Nanobody replacements against a Vibrionaceae transcriptional regulator

The surface this nanobody covers is a helical face of its target, a transcriptional regulator from Vibrionaceae. Aromatic rings and leucines form a nonpolar patch, with charged and polar side chains alongside. All structures and binding changes here are computational predictions, not experimental observations.

Target sequence: MHCQKPLYQCFFKAQDRFQDKLTQGGFEPDVIQDYIHSTMNLSSFYEPGAMHENTLLCELFLRRLYFDMLDAIQDPVRSRIFRRVCLDSIHTPLLCLKRFYYHWDDGDIRFLQLQQQLQRIQAPLD

Starting nanobody: QVQLVESGGGLVQAGGSLRLSCAASGSIRMIIDMGWYRQAPGKQRELVATIDSFGDTNYADSVKGRFTISRDNAKNTVYLQMNSLKPEDTAVYYCRHETVSPDGPFDYWGQGTQVTVSS

Co-folded model of the target and the binder:
């Protein structure tokens, strides 16, 4: 049985590293992977069917990761390399959210909205 | 570490309206849920309304259609619009924030604000 305290500590440590725009170089490849992996570990503790199921928390953590990465892709303060790696990696949380939402009758609509938000920032137009 | 400050209570005539606010101060990492509870003298504290991080609301039957909960995520503030007030709504109203920190989930409560509805 996993203790949830280390899961939260890892998640917030990784989130803090991800959100620190002032780190020199602005590009540490493990920062993005650590945030993704810590989020997957924490959210899976609460996922549908788990011993400690809490679908509200599972959704909360997965969405926080997705929108943090989506914001980072669009943030001109971030280095171009950091933004590129976020763009290349954002499919991972998006697929986790797809798997989560397809437990619900309206899940395909909720997932489509997330996918469209990513498509809008990839388009060359406004 | 987090403090909740309610405002907007007071004395009002039956049929009137009040708007309660609850602002969180301190370091908040993530909010799960916000809500309002009330306690009349000699009675147990009861749920009035909740709103989660996605905007989904829940209301006690006694207030449905009269009270509206809302939130401002940028300010970590929850509001309770109370319309068509009745003397039985007289109570101390408490706000509650369910939050997440590196040590896990925590509940925070305000000190309460008095609402008095005169006939």

The binder uses all three of its binding loops. In CDR1, R29 and M30 meet the region around target F12, while I32 lies against target L56 and L57. In CDR2, D52 touches target L56, and F54 covers target L56, E59, L60 and R63. In CDR3, V100, P102 and P105 between them contact target Y8, F12 and F61. Each candidate is made from, and compared with, the best design so far, called the template.

The first candidate is S101W, in CDR3, where the serine only grazes target Y8 and F12. Bottom line on S101W: poorer predicted binding. The model gives no reliable placement for this binder, so its contacts are unknown. The loop may lack room for an indole ring.

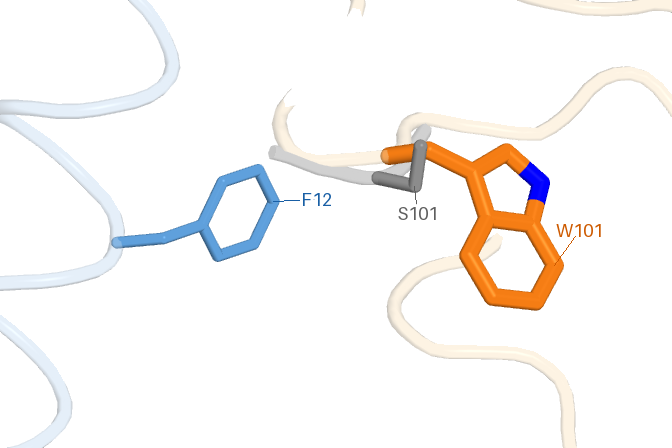
Binder replacement S101W near target F12, with the old side chain in gray, the new one in orange and the target in blue. Each close-up shows one of several predicted models, with close polar atoms joined by dashes; the text counts only contacts that most of the models share.

R29P replaces a CDR1 arginine that lies against target F12, hydrogen-bonds to Q15 and forms a salt bridge with D16. With R29P, predicted binding weakens. No dependable pose emerges. Proline cannot supply either polar interaction, and its constrained backbone may also reshape the loop.

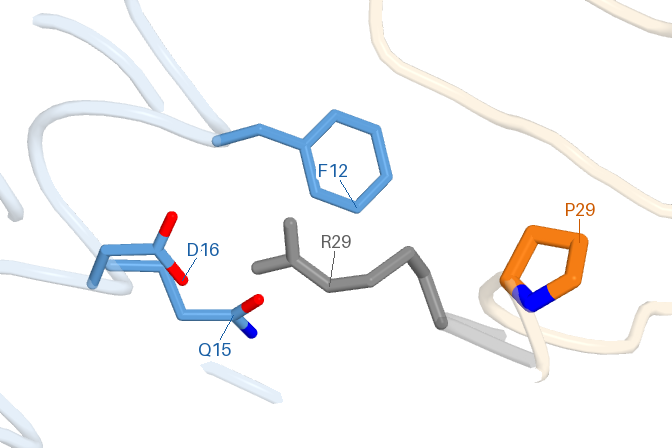
Binder replacement R29P with target F12, Q15 and D16.

G104W changes a CDR3 glycine in faint contact with target Y8. With G104W, the modelled hold of the binder on the target loosens sharply. The docking is too uncertain to read. Glycine permits close approaches and unusual backbone angles, and tryptophan could interfere with either.

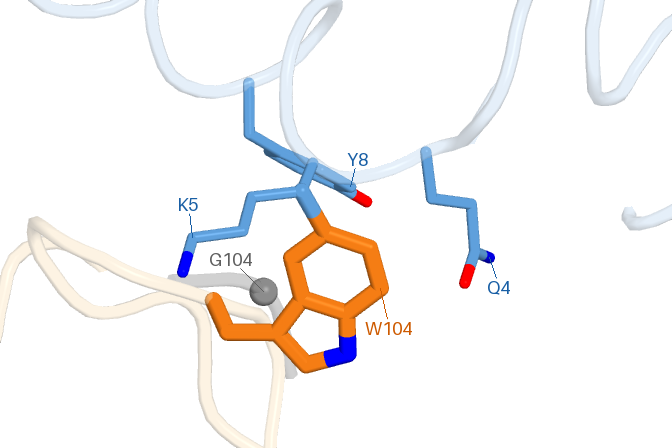
Binder replacement G104W with target Q4, K5 and Y8.

P105L alters the next CDR3 residue, a proline resting on target Y8. If we introduce P105L, the prediction is looser binding. The model does not settle on a pose. Leucine is also nonpolar, so what is missed may be the proline ring, which stiffens a loop and sits well against aromatic side chains.

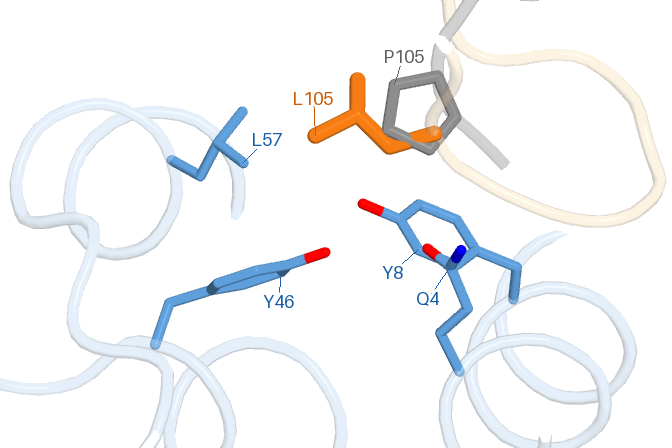
Binder replacement P105L with target Q4, Y8, Y46 and L57.

R29Q returns to the arginine that contacts target F12, Q15 and D16. As for R29Q, the binder is predicted to end up binding worse. Its placement is uncertain. Glutamine can hydrogen-bond and leaves the backbone flexible, but like proline it is shorter than arginine and uncharged. Losing the pairing with target D16 is a plausible cause common to both.

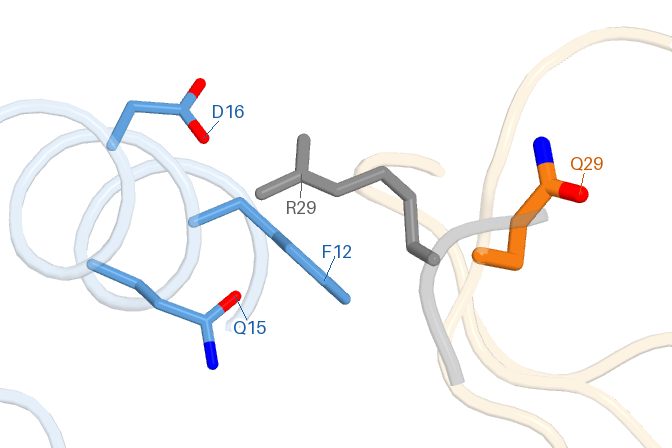
Binder replacement R29Q with target F12, Q15 and D16.

M30I changes the CDR1 methionine nestled among target F12, L60, F61 and R64. Bottom line on M30I: much poorer computed binding. There is no trustworthy complex to inspect. Isoleucine stays hydrophobic but branches next to the backbone, so it may be unable to reach where the slender methionine does.

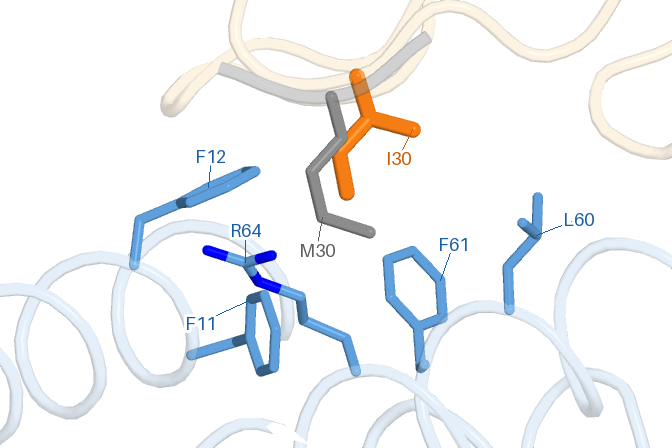
Binder replacement M30I with target F11, F12, L60, F61 and R64.

M30R puts arginine in place of that methionine, beside target F12, L60, F61 and R64. With M30R, predicted binding weakens greatly. The pose is again unresolved. Arginine has length and flexibility, but it would probably bring a positive charge into nonpolar surroundings, close to the like charge of target R64.

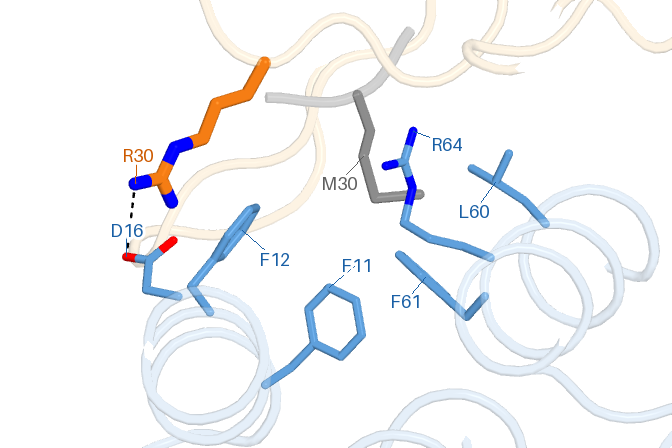
Binder replacement M30R with target F11, F12, D16, L60, F61 and R64.

D52N exchanges an acid for an amide in CDR2, where the aspartate leans on target L56. With D52N, the modelled hold on the target tightens. N52 touches the same leucine, so the contacts alone do not explain the gain. A neutral amide may be cheaper than a carboxylate to shield from water beside a nonpolar residue. This candidate becomes the template.

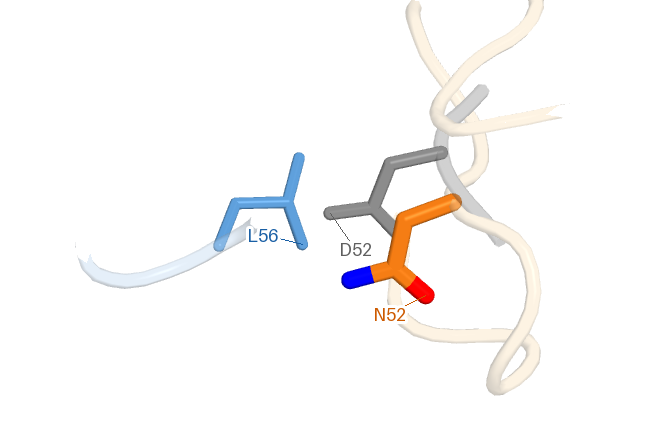
Binder replacement D52N with target L56.

S53K changes the neighboring CDR2 serine, which just brushes target L60. If we introduce S53K, we can expect far looser binding. The model cannot place the binder with confidence. Lysine may be too long for the space, and its charge could be unwelcome near target L60 and R64.

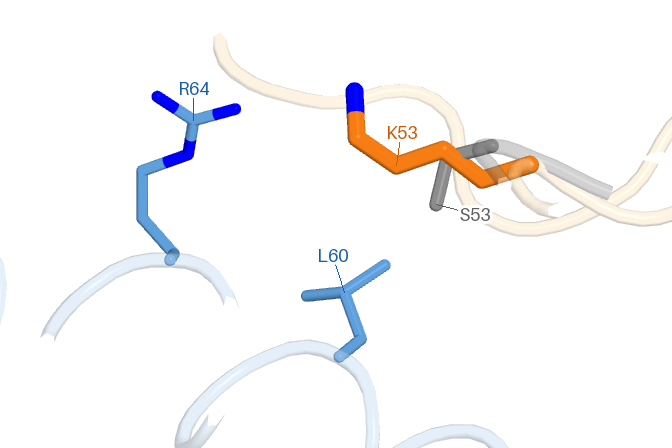
Binder replacement S53K with target L60 and R64.

S53R replaces the same serine at the edge of target L60. As for S53R, the binder ends up binding much worse in the prediction. No reliable contacts can be read. The agreement with lysine suggests that long, positive side chains do not suit this spot, though size and charge cannot be separated.

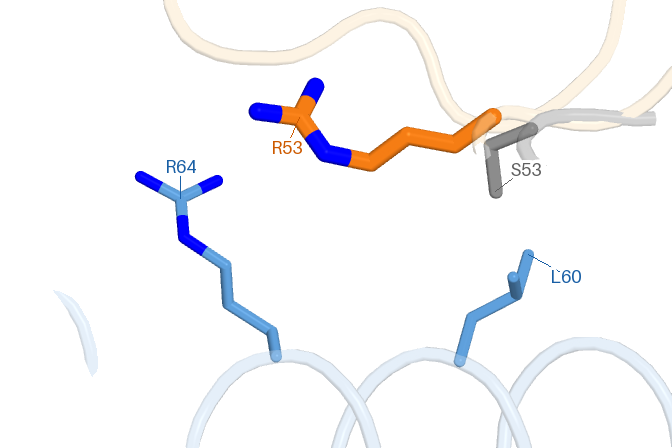
Binder replacement S53R with target L60 and R64.

S53A removes only the hydroxyl from that serine beside target L60. Bottom line on S53A: predicted binding essentially unaffected. Alanine makes the same marginal contact, which suggests that the hydroxyl contributes little. The template keeps its serine and still carries D52N alone.

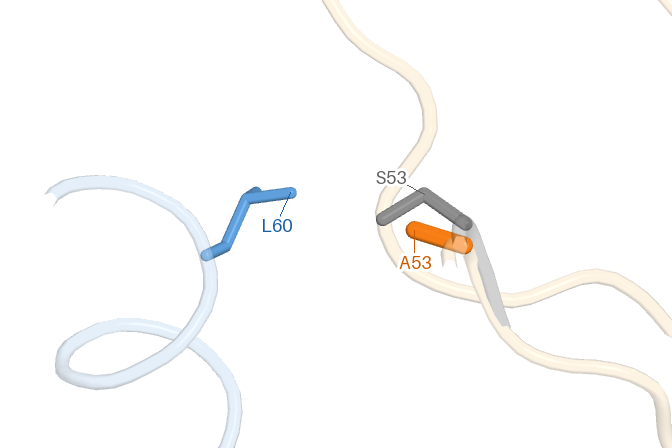
Binder replacement S53A with target L60.

I32V shortens by one carbon the CDR1 isoleucine that lies on target L56 and L57. With I32V, computed binding improves. V32 sits against target L57 and L60, while binder M30 loses a contact with target F11 that it has in the template. The smaller branched side chain may let the loop seat more comfortably on the leucines. I32V joins D52N in the template.

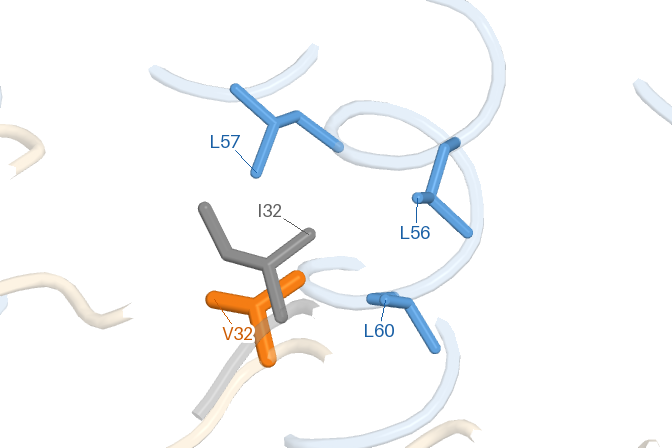
Binder replacement I32V with target L56, L57 and L60.

M30F places a ring where the template's methionine touches target F12, F61 and R64. With M30F, the predicted hold on the target loosens greatly. F30 meets the same residues, so its list of partners does not account for the loss. A broad, rigid ring may fit them poorly. Together with isoleucine and arginine, this points to a site that prefers a side chain at once neutral, unbranched and flexible.

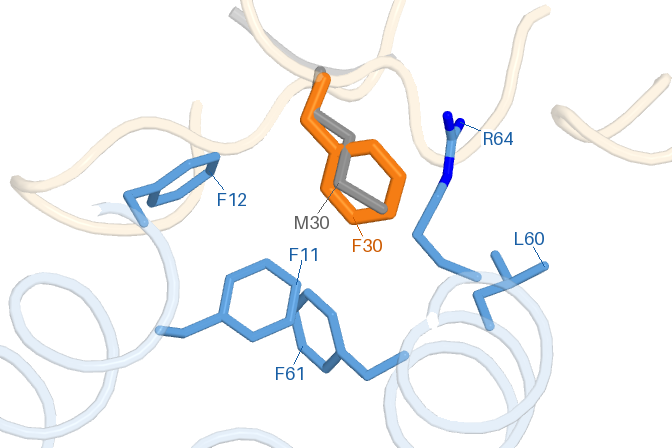
Binder replacement M30F with target F11, F12, L60, F61 and R64.

S53V puts a small branched side chain in place of the serine that skims target L60. If we introduce S53V, the model shows tighter binding. V53 now rests against that leucine, although binder V100 loses its packing against target F12. Valine seems to fill a gap that serine and alanine leave open, without the length or charge of lysine and arginine. The template is now D52N+I32V+S53V.

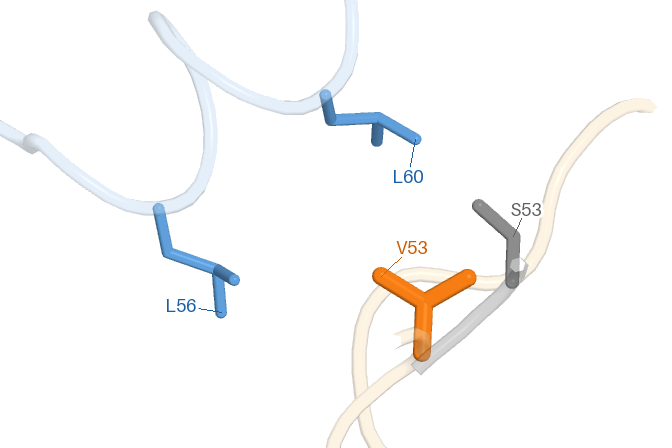
Binder replacement S53V with target L56 and L60.

S101I revisits the CDR3 serine in light contact with target Y8 and F12. As for S101I, the binder is expected to bind worse. I101 only grazes target F12, and the packing around it shifts. Binder M30 and P102 both come off F12, while binder V100 trades target F61 for F12. The extra bulk appears to disturb its neighbors while adding little of its own.

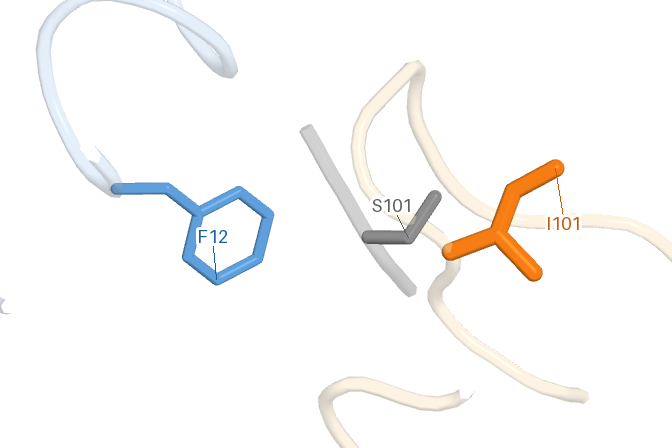
Binder replacement S101I with target F12.

S101T keeps the hydroxyl of that serine near target Y8 and F12 and adds a methyl group. Bottom line on S101T: poorer modelled binding. T101 scarcely reaches F12, and binder M30, V100 and P102 change partners just as they do with isoleucine. Binder D103 gains a contact with target K5, apparently too little to compensate. Even one added methyl seems to unsettle this loop.

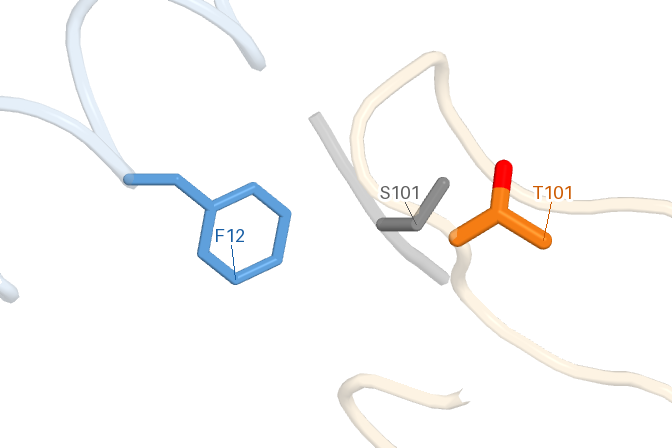
Binder replacement S101T with target F12.

S101Y sets a phenol ring where the serine lightly meets target Y8 and F12. With S101Y, predicted binding weakens severely. Y101 makes only glancing contact with F12. Once more binder M30 and P102 leave that ring, and binder V100 moves to it from target F61. These shared changes do not explain the larger loss, which may reflect the strain of accommodating a bigger side chain.

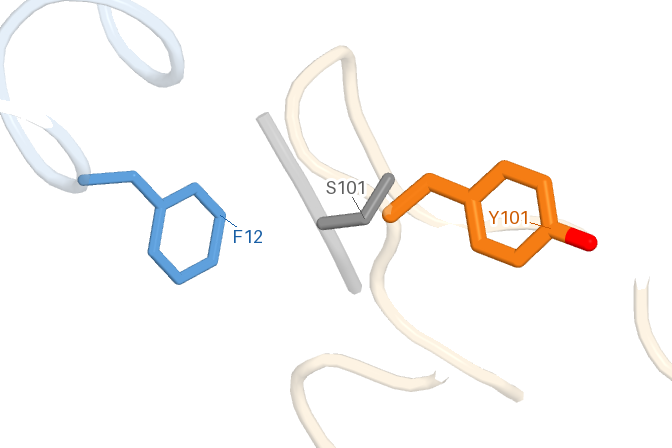
Binder replacement S101Y with target F12.

The best design overall is D52N+I32V+S53V. It is predicted to bind far better than the starting nanobody, with moderate confidence in the modelled interface.

Final sequence: QVQLVESGGGLVQAGGSLRLSCAASGSIRMIVDMGWYRQAPGKQRELVATINVFGDTNYADSVKGRFTISRDNAKNTVYLQMNSLKPEDTAVYYCRHETVSPDGPFDYWGQGTQVTVSS

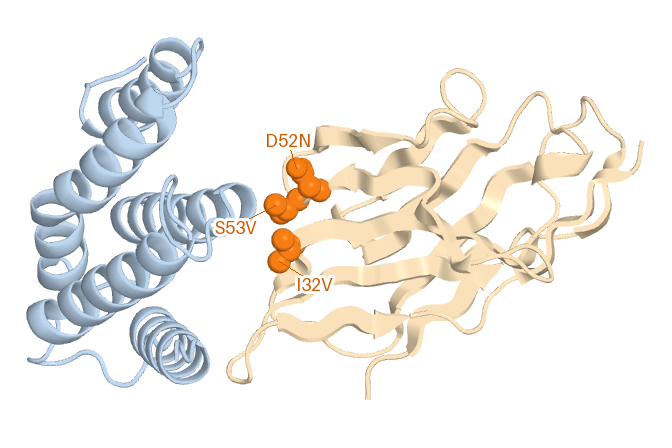
The whole final complex, with the target in pale blue, the binder in pale orange and the side chains that differ from the start as orange spheres.

Around the target's aromatic patch, the predictions favor the side chains the binder starts with. Position 30 calls for a flexible, nonpolar methionine among target F12, L60, F61 and R64. Position 29 calls for arginine, which lies on target F12 while reaching Q15 and D16. In the final CDR3, V100 contacts target Y8 and F61, P102 rests on target F12, D103 forms a salt bridge with target K5, and P105 meets target Q4 and Y8. Of these CDR3 residues, only P105 is tested by replacement.

Over the target's leucines, the predictions favor compact, uncharged side chains. In the final model, binder V32 touches target L56, L57 and L60, binder N52 lies on L56, and binder V53 lies on L60. Binder F54, never varied, spans target L56, E59, L60 and R63.

The predictions argue against long positive side chains at binder position 53, against branching, charge or a ring at 30, and against giving up R29 or P105. They also favor leaving S101 and G104 small, since every enlargement tried there lowers predicted binding. A light contact can mark space worth filling, as it appears to at position 53, but in this CDR3 the small residues more likely allow their neighbors to sit well on the target.